# Reading a Binder Interface, One Replacement at a Time

The target is a DUF433 domain-containing protein from Bacteria.

Target sequence: MSQSVVKIDPEIMSGAPCFVGTRVPIQNLIDYLEGGDSIDEFLEDFPSVTREQVISFLEEAKDSVLARAV

Starting binder design, the first reference: DVLKELKEAFNGLSYKSDKVNYLAILSDDEGLAVEFEYNGKKRVIYIGRSKLKKHKEEFIELLIKLKNAEGDSDLIIKILEEMEDFYKEIINQ

Backbone model:
């Protein structure tokens, strides 16, 4: 199992879920991807986030969706 | 550097009013956050350096409006909604 890359801390970004060790909300990644920006463009804007963290988040999201499969 | 400029002008701006429990403008090395709570809902608008630089004039205008709106809950809420709409617009460019 991959470690969680998301942390929720009420003292960070008003409790928005963020990448562990950063102040960068998960929603920012979602917004970039939905707007048509690449992962590379996201990492360029938020260098405290690593590509590994982004990939791990996406794999966890996939696993969460697939957990409903029989 | 746009983040340094905005930090000097707006960082640490914080207030509340009768309908807005919390509003703060906070900056860090990667972006500028507008954090706020009203109607029991906590929200954040976090804008990174490149988007801030590209849309500096519009964002400054919104921040000035927000600073000048202190004490007027209804106006603060309208400006925050305008800022959220603006944020969505610039992300989709």
């Amino acid at each position: 199992m991959s470690q969680s890359v998301v942390k929720i801390d009420p003292e960070i970004m008003s409790g928005a879920p963020c990448f562990v060790g950063t102040r960068v909300p998960i929603q920012n990644l979602i917004d970039y991807l939905e707007g048509g920006d690449s992962i590379d463009e996201f990492l360029e804007d938020f260098p405290s986030v690593t590509r590994e963290q982004v990939i791990s988040f996406l794999e966890e999201a996939k696993d969460s969706v697939l957990a409903r499969a029989v | 550097d746009v983040l340094k400029e905005l930090k000097e002008a707006f960082n640490g701006l914080s207030y509340k009013s009768d309908k807005v429990n919390y509003l703060a403008i906070l900056s860090d090395d990667e972006g500028l956050a507008v954090e706020f709570e009203y109607n029991g809902k906590k929200r954040v608008i976090y804008i990174g350096r490149s988007k801030l630089k590209k849309h500096k004039e519009e964002f400054i205008e919104l921040l000035i409006k927000l600073k000048n709106a202190e004490g007027d809950s209804d106006l603060i809420i309208k400006i925050l909604e305008e800022m959220e709409d603006f944020y969505k617009e610039i992300i989709n460019q």

Every structure and every binding effect described here is computed; none has been measured.

## Threonine in place of Glu30

Glu30 sits in a binder loop. It packs against the target's Phe46, Pro47 and Ser48, and its side chain hydrogen-bonds to Ser48, including that residue's backbone. What happens when threonine, shorter and uncharged, takes over?

Result: computed binding goes down sharply, and the reference stays as it was. The model finds no dependable placement for this mutant, so there are no new contacts to read. Threonine probably lacks the reach and the charge to do glutamate's work here.

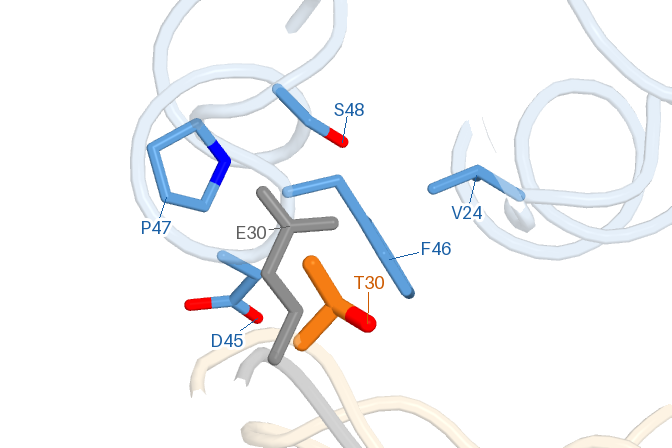
Close-up of threonine in place of Glu30, with the target's Val24, Asp45, Phe46, Pro47 and Ser48. The close-ups each come from a single predicted structure, whose polar contacts are dashed; a bond that most other predictions lack is treated as absent in the text.

## Glutamine in place of Lys42, methionine in place of Gly48

Both residues lie on the binder's fourth strand, at the edge of the interface. Lys42 only grazes the target's Ser14, and Gly48 only grazes Phe46. Can two such marginal positions matter?

Result: the modelled interface deteriorates badly, and the reference is kept. Again no trustworthy pose emerges. Methionine is far bulkier than glycine and may not fit, but the two replacements came together, so neither can be blamed.

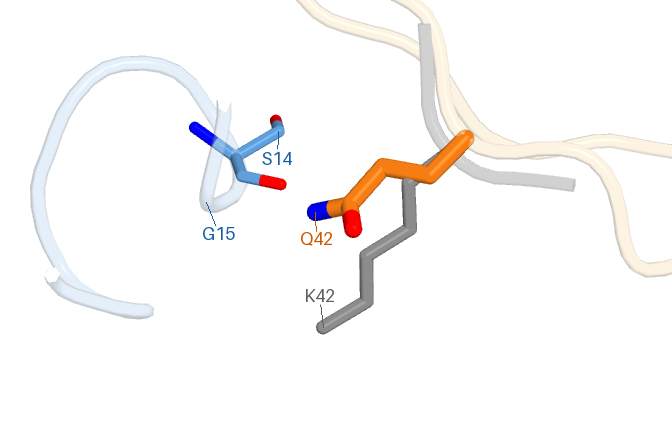
Close-up of glutamine in place of Lys42, laid onto the earlier design's pose, with the target's Ser14 and Gly15.

## Valine in place of Lys42

Now Lys42 changes alone, from a long charged side chain to a compact greasy one. Its only neighbor on the target is still Ser14, lightly touched. Does losing the charge cost anything?

Result: computed binding holds about level, and the reference does not change. Val42 packs against Ser14. Elsewhere, the binder's Asn92 gains packing on the target's Gly35 while Tyr87 loses its hydrogen bond to Asp31. The lysine's charge seems dispensable here.

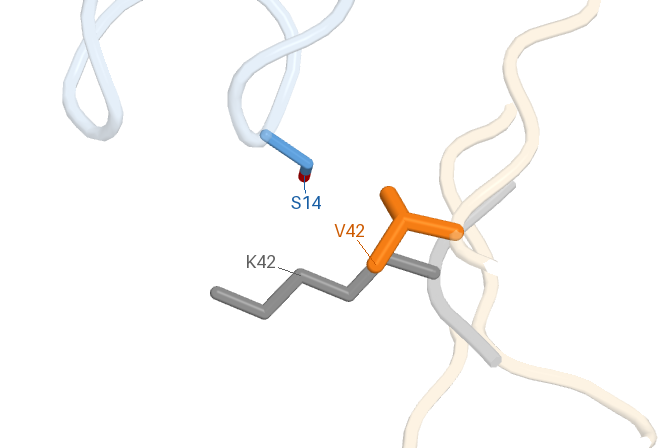
Close-up of valine in place of Lys42, with the target's Ser14.

## Glutamine in place of Asp28

Asp28, on the binder's second strand, packs against the target's Arg23 and forms a salt bridge with it. Glutamine is longer and polar, but carries no charge. Would you give up an ion pair for reach?

Result: this mutant is expected to be a stronger binder, and it becomes the new reference. Gln28 hydrogen-bonds to Arg23 and also packs on the target's Met13. In this setting, the added packing may make up for the lost charge pairing.

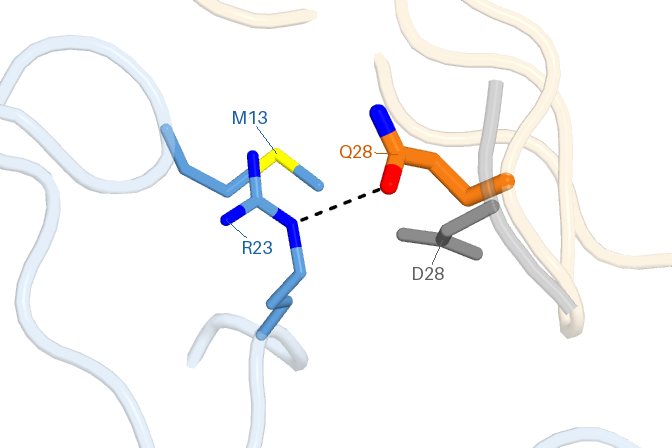
Close-up of glutamine in place of Asp28, with the target's Met13 and Arg23.

## Asparagine in place of Tyr46, lysine in place of Tyr87

Tyr46, on the fourth strand, packs across the target's Met13, Val24, Pro25, Asn28 and Phe46, while its own backbone hydrogen-bonds to Asn28. Tyr87, on the third helix, packs on Asp31 and hydrogen-bonds to it. Can the interface spare both aromatic rings?

Result: the modelled interaction gets much weaker, and the Gln28 reference stands. The mutant has no reliable pose. Asparagine is too small to cover what Tyr46 covers, a likely part of the trouble, though the pair cannot be separated.

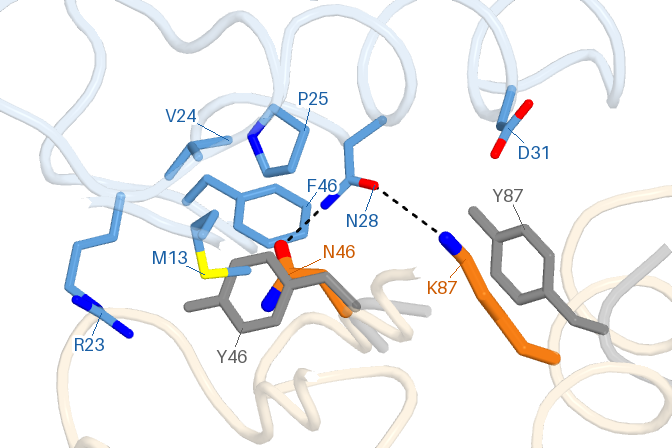
Close-up of asparagine in place of Tyr46 and lysine in place of Tyr87, with the target's Met13, Arg23, Val24, Pro25, Asn28, Asp31 and Phe46.

## Methionine in place of Gln28, asparagine in place of Ser50

Gln28 packs on the target's Met13 and hydrogen-bonds to Arg23. Ser50, on the binder's second helix, hydrogen-bonds to Asp45. What if position 28 turns greasy while position 50 stays polar and grows slightly?

Result: computed binding goes down, and the reference remains. Met28 packs on both Met13 and Arg23 but has no hydrogen bond to offer the arginine. Asn50 keeps the bond to Asp45 and adds packing. The binder's Glu35 and Lys42 also lose contacts with Ser14. The lost polar partner for Arg23 may contribute, but the replacements were not tested apart.

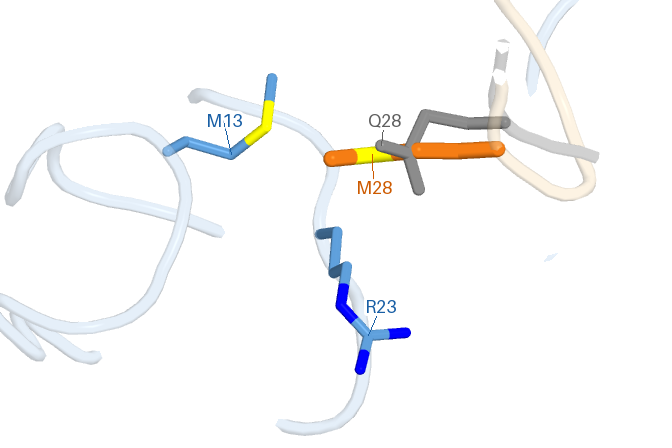
Close-up of methionine in place of Gln28, with the target's Met13 and Arg23.

## Asparagine in place of Gln93

Gln93 is the binder's final residue, in a loose tail that just brushes the target's Gly35. Asparagine is the same kind of side chain, one carbon shorter. Should anyone notice?

Result: the modelled interaction is essentially unchanged, and the reference carries on. Asn93 makes no lasting contact with the target, which suggests that the original brush was worth little.

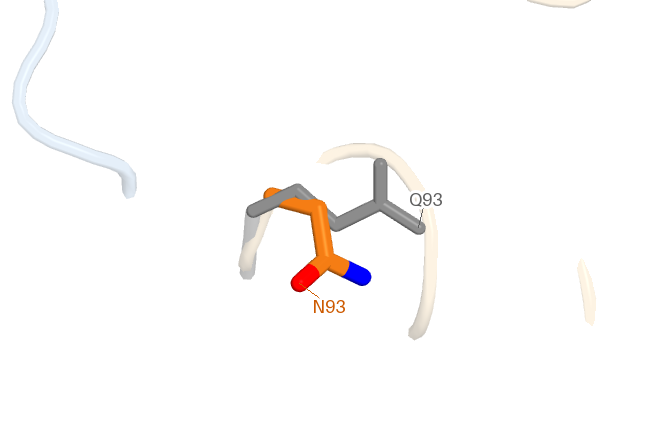
Close-up of asparagine in place of Gln93; no target residue is close enough to be drawn.

## Glutamate in place of Arg49, tyrosine in place of Gln93

Arg49, on the second helix, comes only marginally near the target's Asp45; Gln93 still brushes Gly35. One replacement reverses a charge, and the other puts a large ring on the tail. Does either disturb the fit?

Result: this mutant is expected to be a far weaker binder, so the reference is retained. No believable pose is found. A negative side chain near the negative Asp45 could be repelled, but the tyrosine arrived with it and the cause stays open.

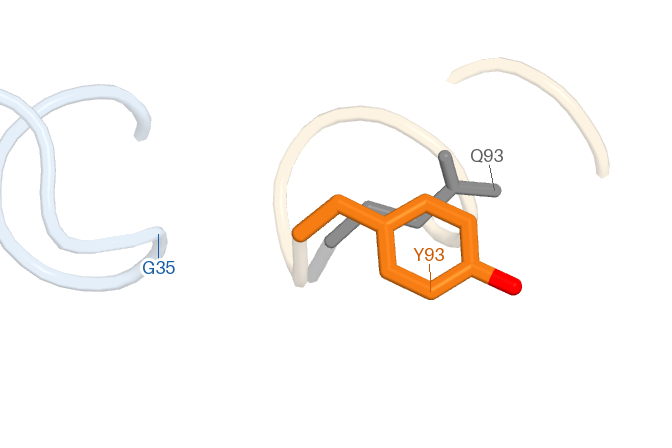
Close-up of tyrosine in place of Gln93, laid onto the earlier design's pose, with the target's Gly35.

## Threonine in place of Glu35, phenylalanine in place of Tyr46

Glu35, on the third strand, packs on the target's Met13 and hydrogen-bonds to Ser14 and its backbone. Tyr46 keeps its broad packing and its backbone bond to Asn28. Phenylalanine removes only a hydroxyl; threonine removes length and charge. Which contacts survive?

Result: the modelled interface deteriorates, and the reference holds. Phe46 reproduces every listed contact of the tyrosine. Thr35 still bonds to and packs on Ser14 but gives up Met13. Farther off, the binder's Glu30 loses its packing, while Ile91 and Asn92 gain some on Tyr32 and Gly35. The shorter side chain at 35 may be part of the cost, but the pair leaves this unproven.

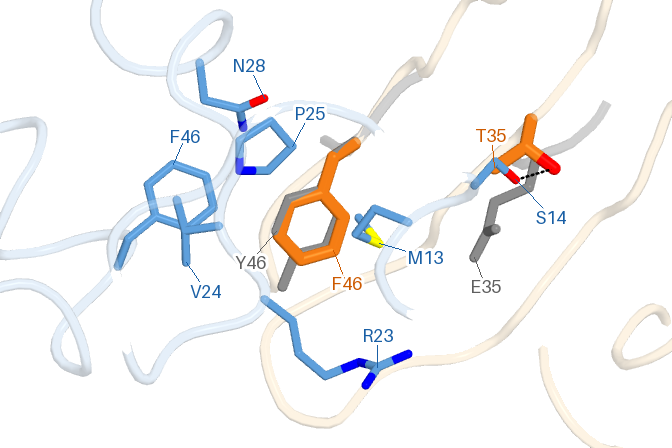
Close-up of phenylalanine in place of Tyr46 and threonine in place of Glu35, with the target's Met13, Ser14, Arg23, Val24, Pro25, Asn28 and Phe46.

## Aspartate in place of Glu35, glutamate in place of Lys42

Glu35 has the same Met13 and Ser14 contacts as before, and Lys42 packs on Ser14. Aspartate keeps the charge but is shorter; glutamate flips the charge next door. Is charge at 35 enough?

Result: computed binding falls steeply, and the reference stays put. No pose can be relied on. Two acidic side chains near each other may repel, and aspartate has less reach, but the double replacement cannot say which matters.

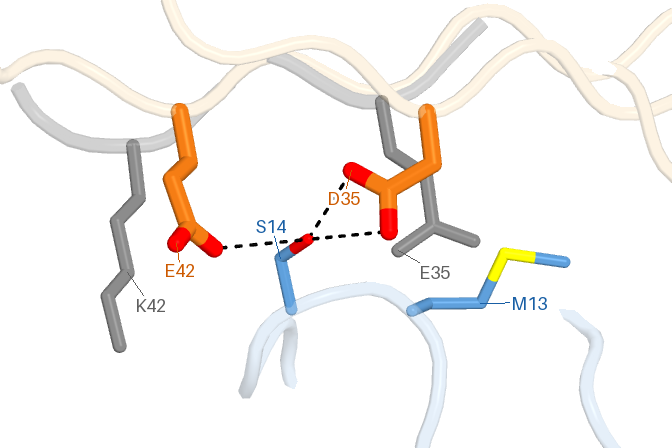
Close-up of aspartate in place of Glu35 and glutamate in place of Lys42, with the target's Met13 and Ser14.

## Tyrosine in place of Phe36, lysine in place of Arg49

Phe36, on the third strand, has no steady contact with the target, and Arg49 merely skims Asp45. Both replacements are conservative. Could they still be felt?

Result: the modelled interaction gets weaker, and the reference is unchanged. Neither new residue holds a steady contact. Instead, the binder's Lys51 loses a salt bridge with the target's Asp37, and Tyr87 loses its contacts with Asp31. Those losses accompany the drop, but the contacts do not show how the replacements cause them.

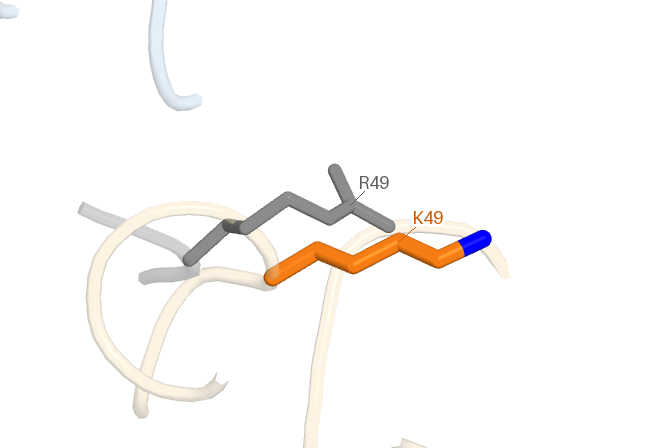
Close-up of lysine in place of Arg49; no target residue is close enough to be drawn.

## Aspartate in place of Glu30

Return to Glu30, with its packing on the target's Phe46, Pro47 and Ser48 and its hydrogen bonds to Ser48. Aspartate keeps the negative charge and loses one carbon of length. Is the charge what counts?

Result: the mutant is expected to be a much weaker binder, and the reference survives. No firm pose appears. Since the charge is kept, the shorter reach is the likelier problem.

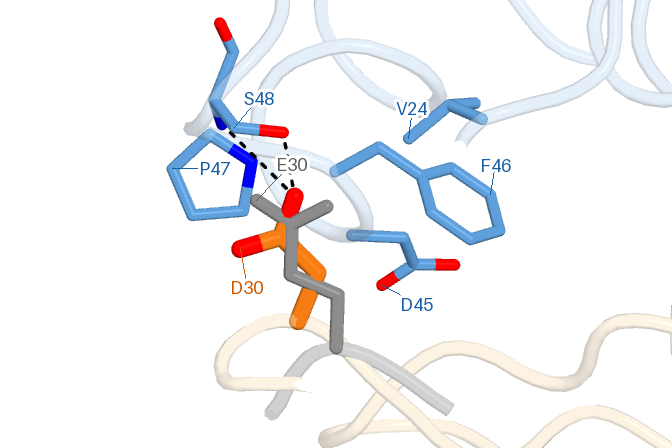
Close-up of aspartate in place of Glu30, with the target's Val24, Asp45, Phe46, Pro47 and Ser48.

## Arginine in place of Ser50, phenylalanine in place of Ile91

Ser50 hydrogen-bonds to the target's Asp45. Ile91, on the third helix, packs on Asp31. One replacement brings a positive charge toward an aspartate; the other swaps a branched aliphatic side chain for a flat ring. What do they find?

Result: the modelled interface improves, and both replacements enter the new reference. Arg50 packs on Asp45 and forms a salt bridge with it. Phe91 packs on Asp31, Tyr32 and Gly35. Opposite charges and a larger aromatic surface both plausibly help, in shares this mutant cannot reveal.

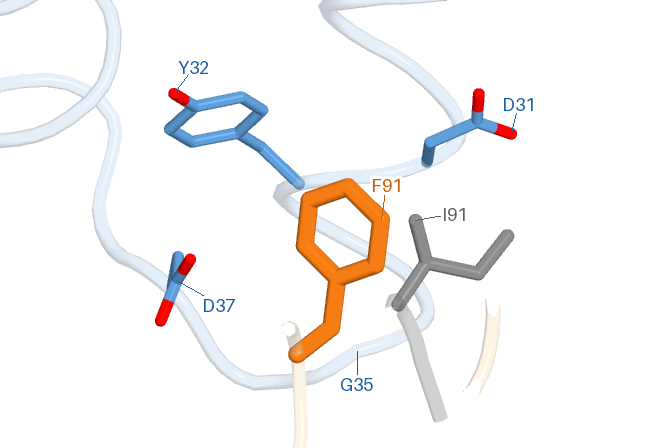
Close-up of phenylalanine in place of Ile91, with the target's Asp31, Tyr32, Gly35 and Asp37.

## Methionine in place of Arg43

Arg43, on the fourth strand, makes no steady contact with the target. Methionine is uncharged and greasy. Is a residue that touches nothing free to change?

Result: computed binding drops heavily, and the reference is kept. Met43 makes no steady contact either, so the contacts do not explain the loss.

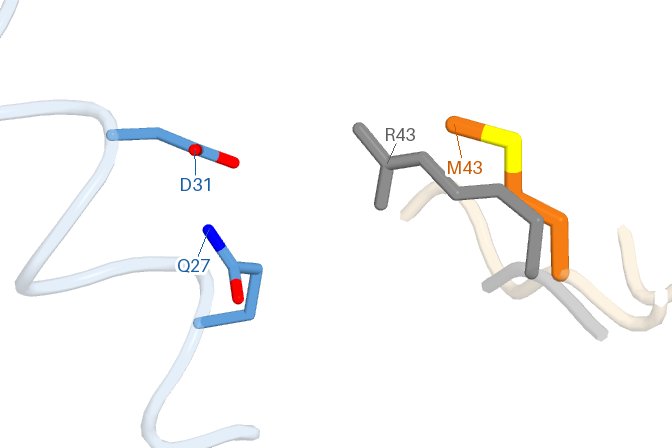
Close-up of methionine in place of Arg43, with the target's Gln27 and Asp31.

## Aspartate in place of Glu30, serine in place of Glu35

Glu30 holds its usual place against Phe46, Pro47 and Ser48. Glu35 packs on Met13 and hydrogen-bonds to Ser14. Both become shorter. How much of each role remains?

Result: the modelled interaction weakens greatly, leaving the reference in place. This time there are contacts to inspect. Asp30 still packs on Phe46 and Pro47 and bonds to Ser48, but loses the bond to that residue's backbone. Ser35 keeps its bond to Ser14 and loses Met13. Reduced reach at both sites is a reasonable suspect.

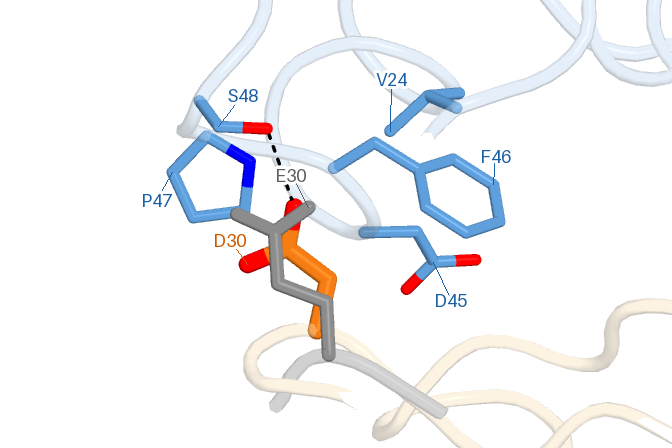
Close-up of aspartate in place of Glu30, with the target's Val24, Asp45, Phe46, Pro47 and Ser48.

## Glutamine in place of Glu35

Glu35 again packs on Met13 and bonds to Ser14. Glutamine has the same length without the charge. Does position 35 need to be acidic?

Result: computed binding is about the same, and the reference stays. Gln35 keeps both the packing and the hydrogen bond, which suggests that length and polarity matter more here than charge.

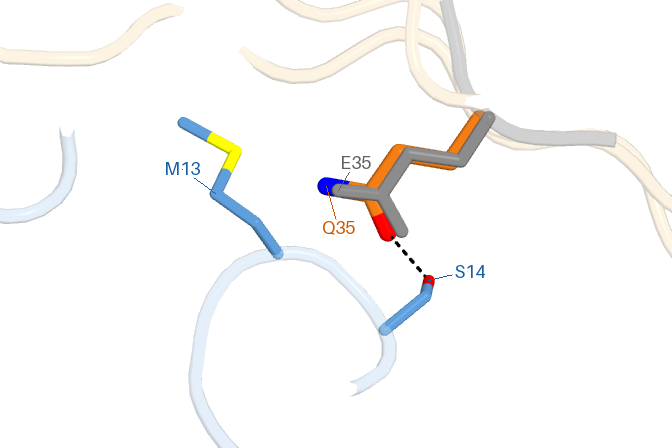
Close-up of glutamine in place of Glu35, with the target's Met13 and Ser14.

## Aspartate in place of Gln28, serine in place of Arg50

Gln28 packs on Met13 and bonds to Arg23; Arg50 packs on Asp45 and forms a salt bridge with it. These replacements restore the starting residues at both positions, now with Phe91 present. Is going back a loss?

Result: this mutant is expected to be a stronger binder, and it becomes the reference. Asp28 forms a salt bridge with Arg23 but gives up Met13. Ser50 hydrogen-bonds to Asp45, with its backbone bonding there too. One ion pair is traded for another, and the extra bonding at Asp45 may help, though the two replacements are not separated.

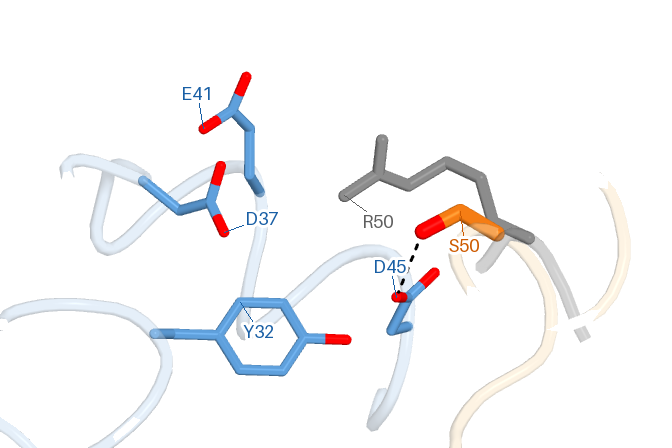
Close-up of serine in place of Arg50, with the target's Tyr32, Asp37, Glu41 and Asp45.

## The overall best

The overall best is this Asp28, Ser50, Phe91 design, predicted to bind far better than the start. Because positions 28 and 50 have returned to their original residues, its one net difference is phenylalanine in place of Ile91.

Final design: DVLKELKEAFNGLSYKSDKVNYLAILSDDEGLAVEFEYNGKKRVIYIGRSKLKKHKEEFIELLIKLKNAEGDSDLIIKILEEMEDFYKEIFNQ

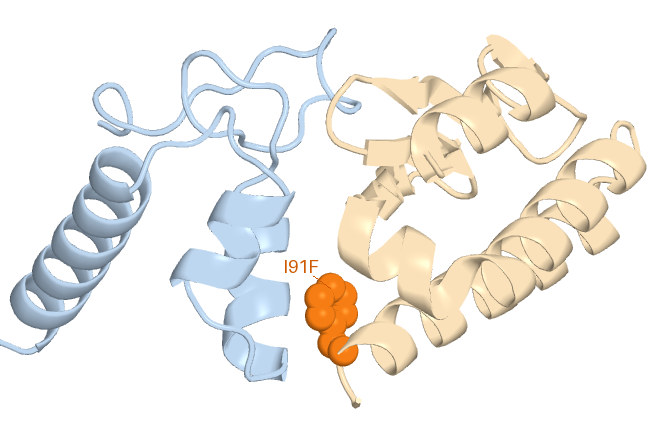
The whole final complex, target in pale blue and binder in pale orange, with the side chain that differs from the start as orange spheres.

## What this target wants from a binder

What do the predictions favor? At position 91, an aromatic ring against the target's Asp31 and Tyr32: the comparison of start with finish isolates this gain.

At position 30, keep glutamate. Threonine and aspartate each fail alone, so both length and a polar end appear to matter beside Phe46, Pro47 and Ser48.

At position 35, favor a long polar side chain for Met13 and Ser14. Glutamate and glutamine do equally well; threonine, aspartate and serine appear only in weakened pairs, so the case against them is suggestive.

At position 46, keep a large aromatic over Met13, Val24, Pro25, Asn28 and Phe46. Phenylalanine preserves the contacts, although its mutant, which also changed position 35, is weaker. Tyr87 faces Asp31 and is best kept, on the thinner evidence of one double replacement.

At position 28, offer Arg23 an acidic or polar partner. Aspartate and glutamine each appear in improved designs, so the better choice seems to depend on the surroundings. At position 50, serine and arginine can both engage Asp45, and their ranking is equally unsettled.

What should be avoided? Shortening the side chain at 30, above all, and assuming that residues without contacts are free: replacing Arg43 is costly for reasons the contacts do not show. Position 42 accepts valine, and the tail at 93 accepts asparagine, but neither brings a predicted gain.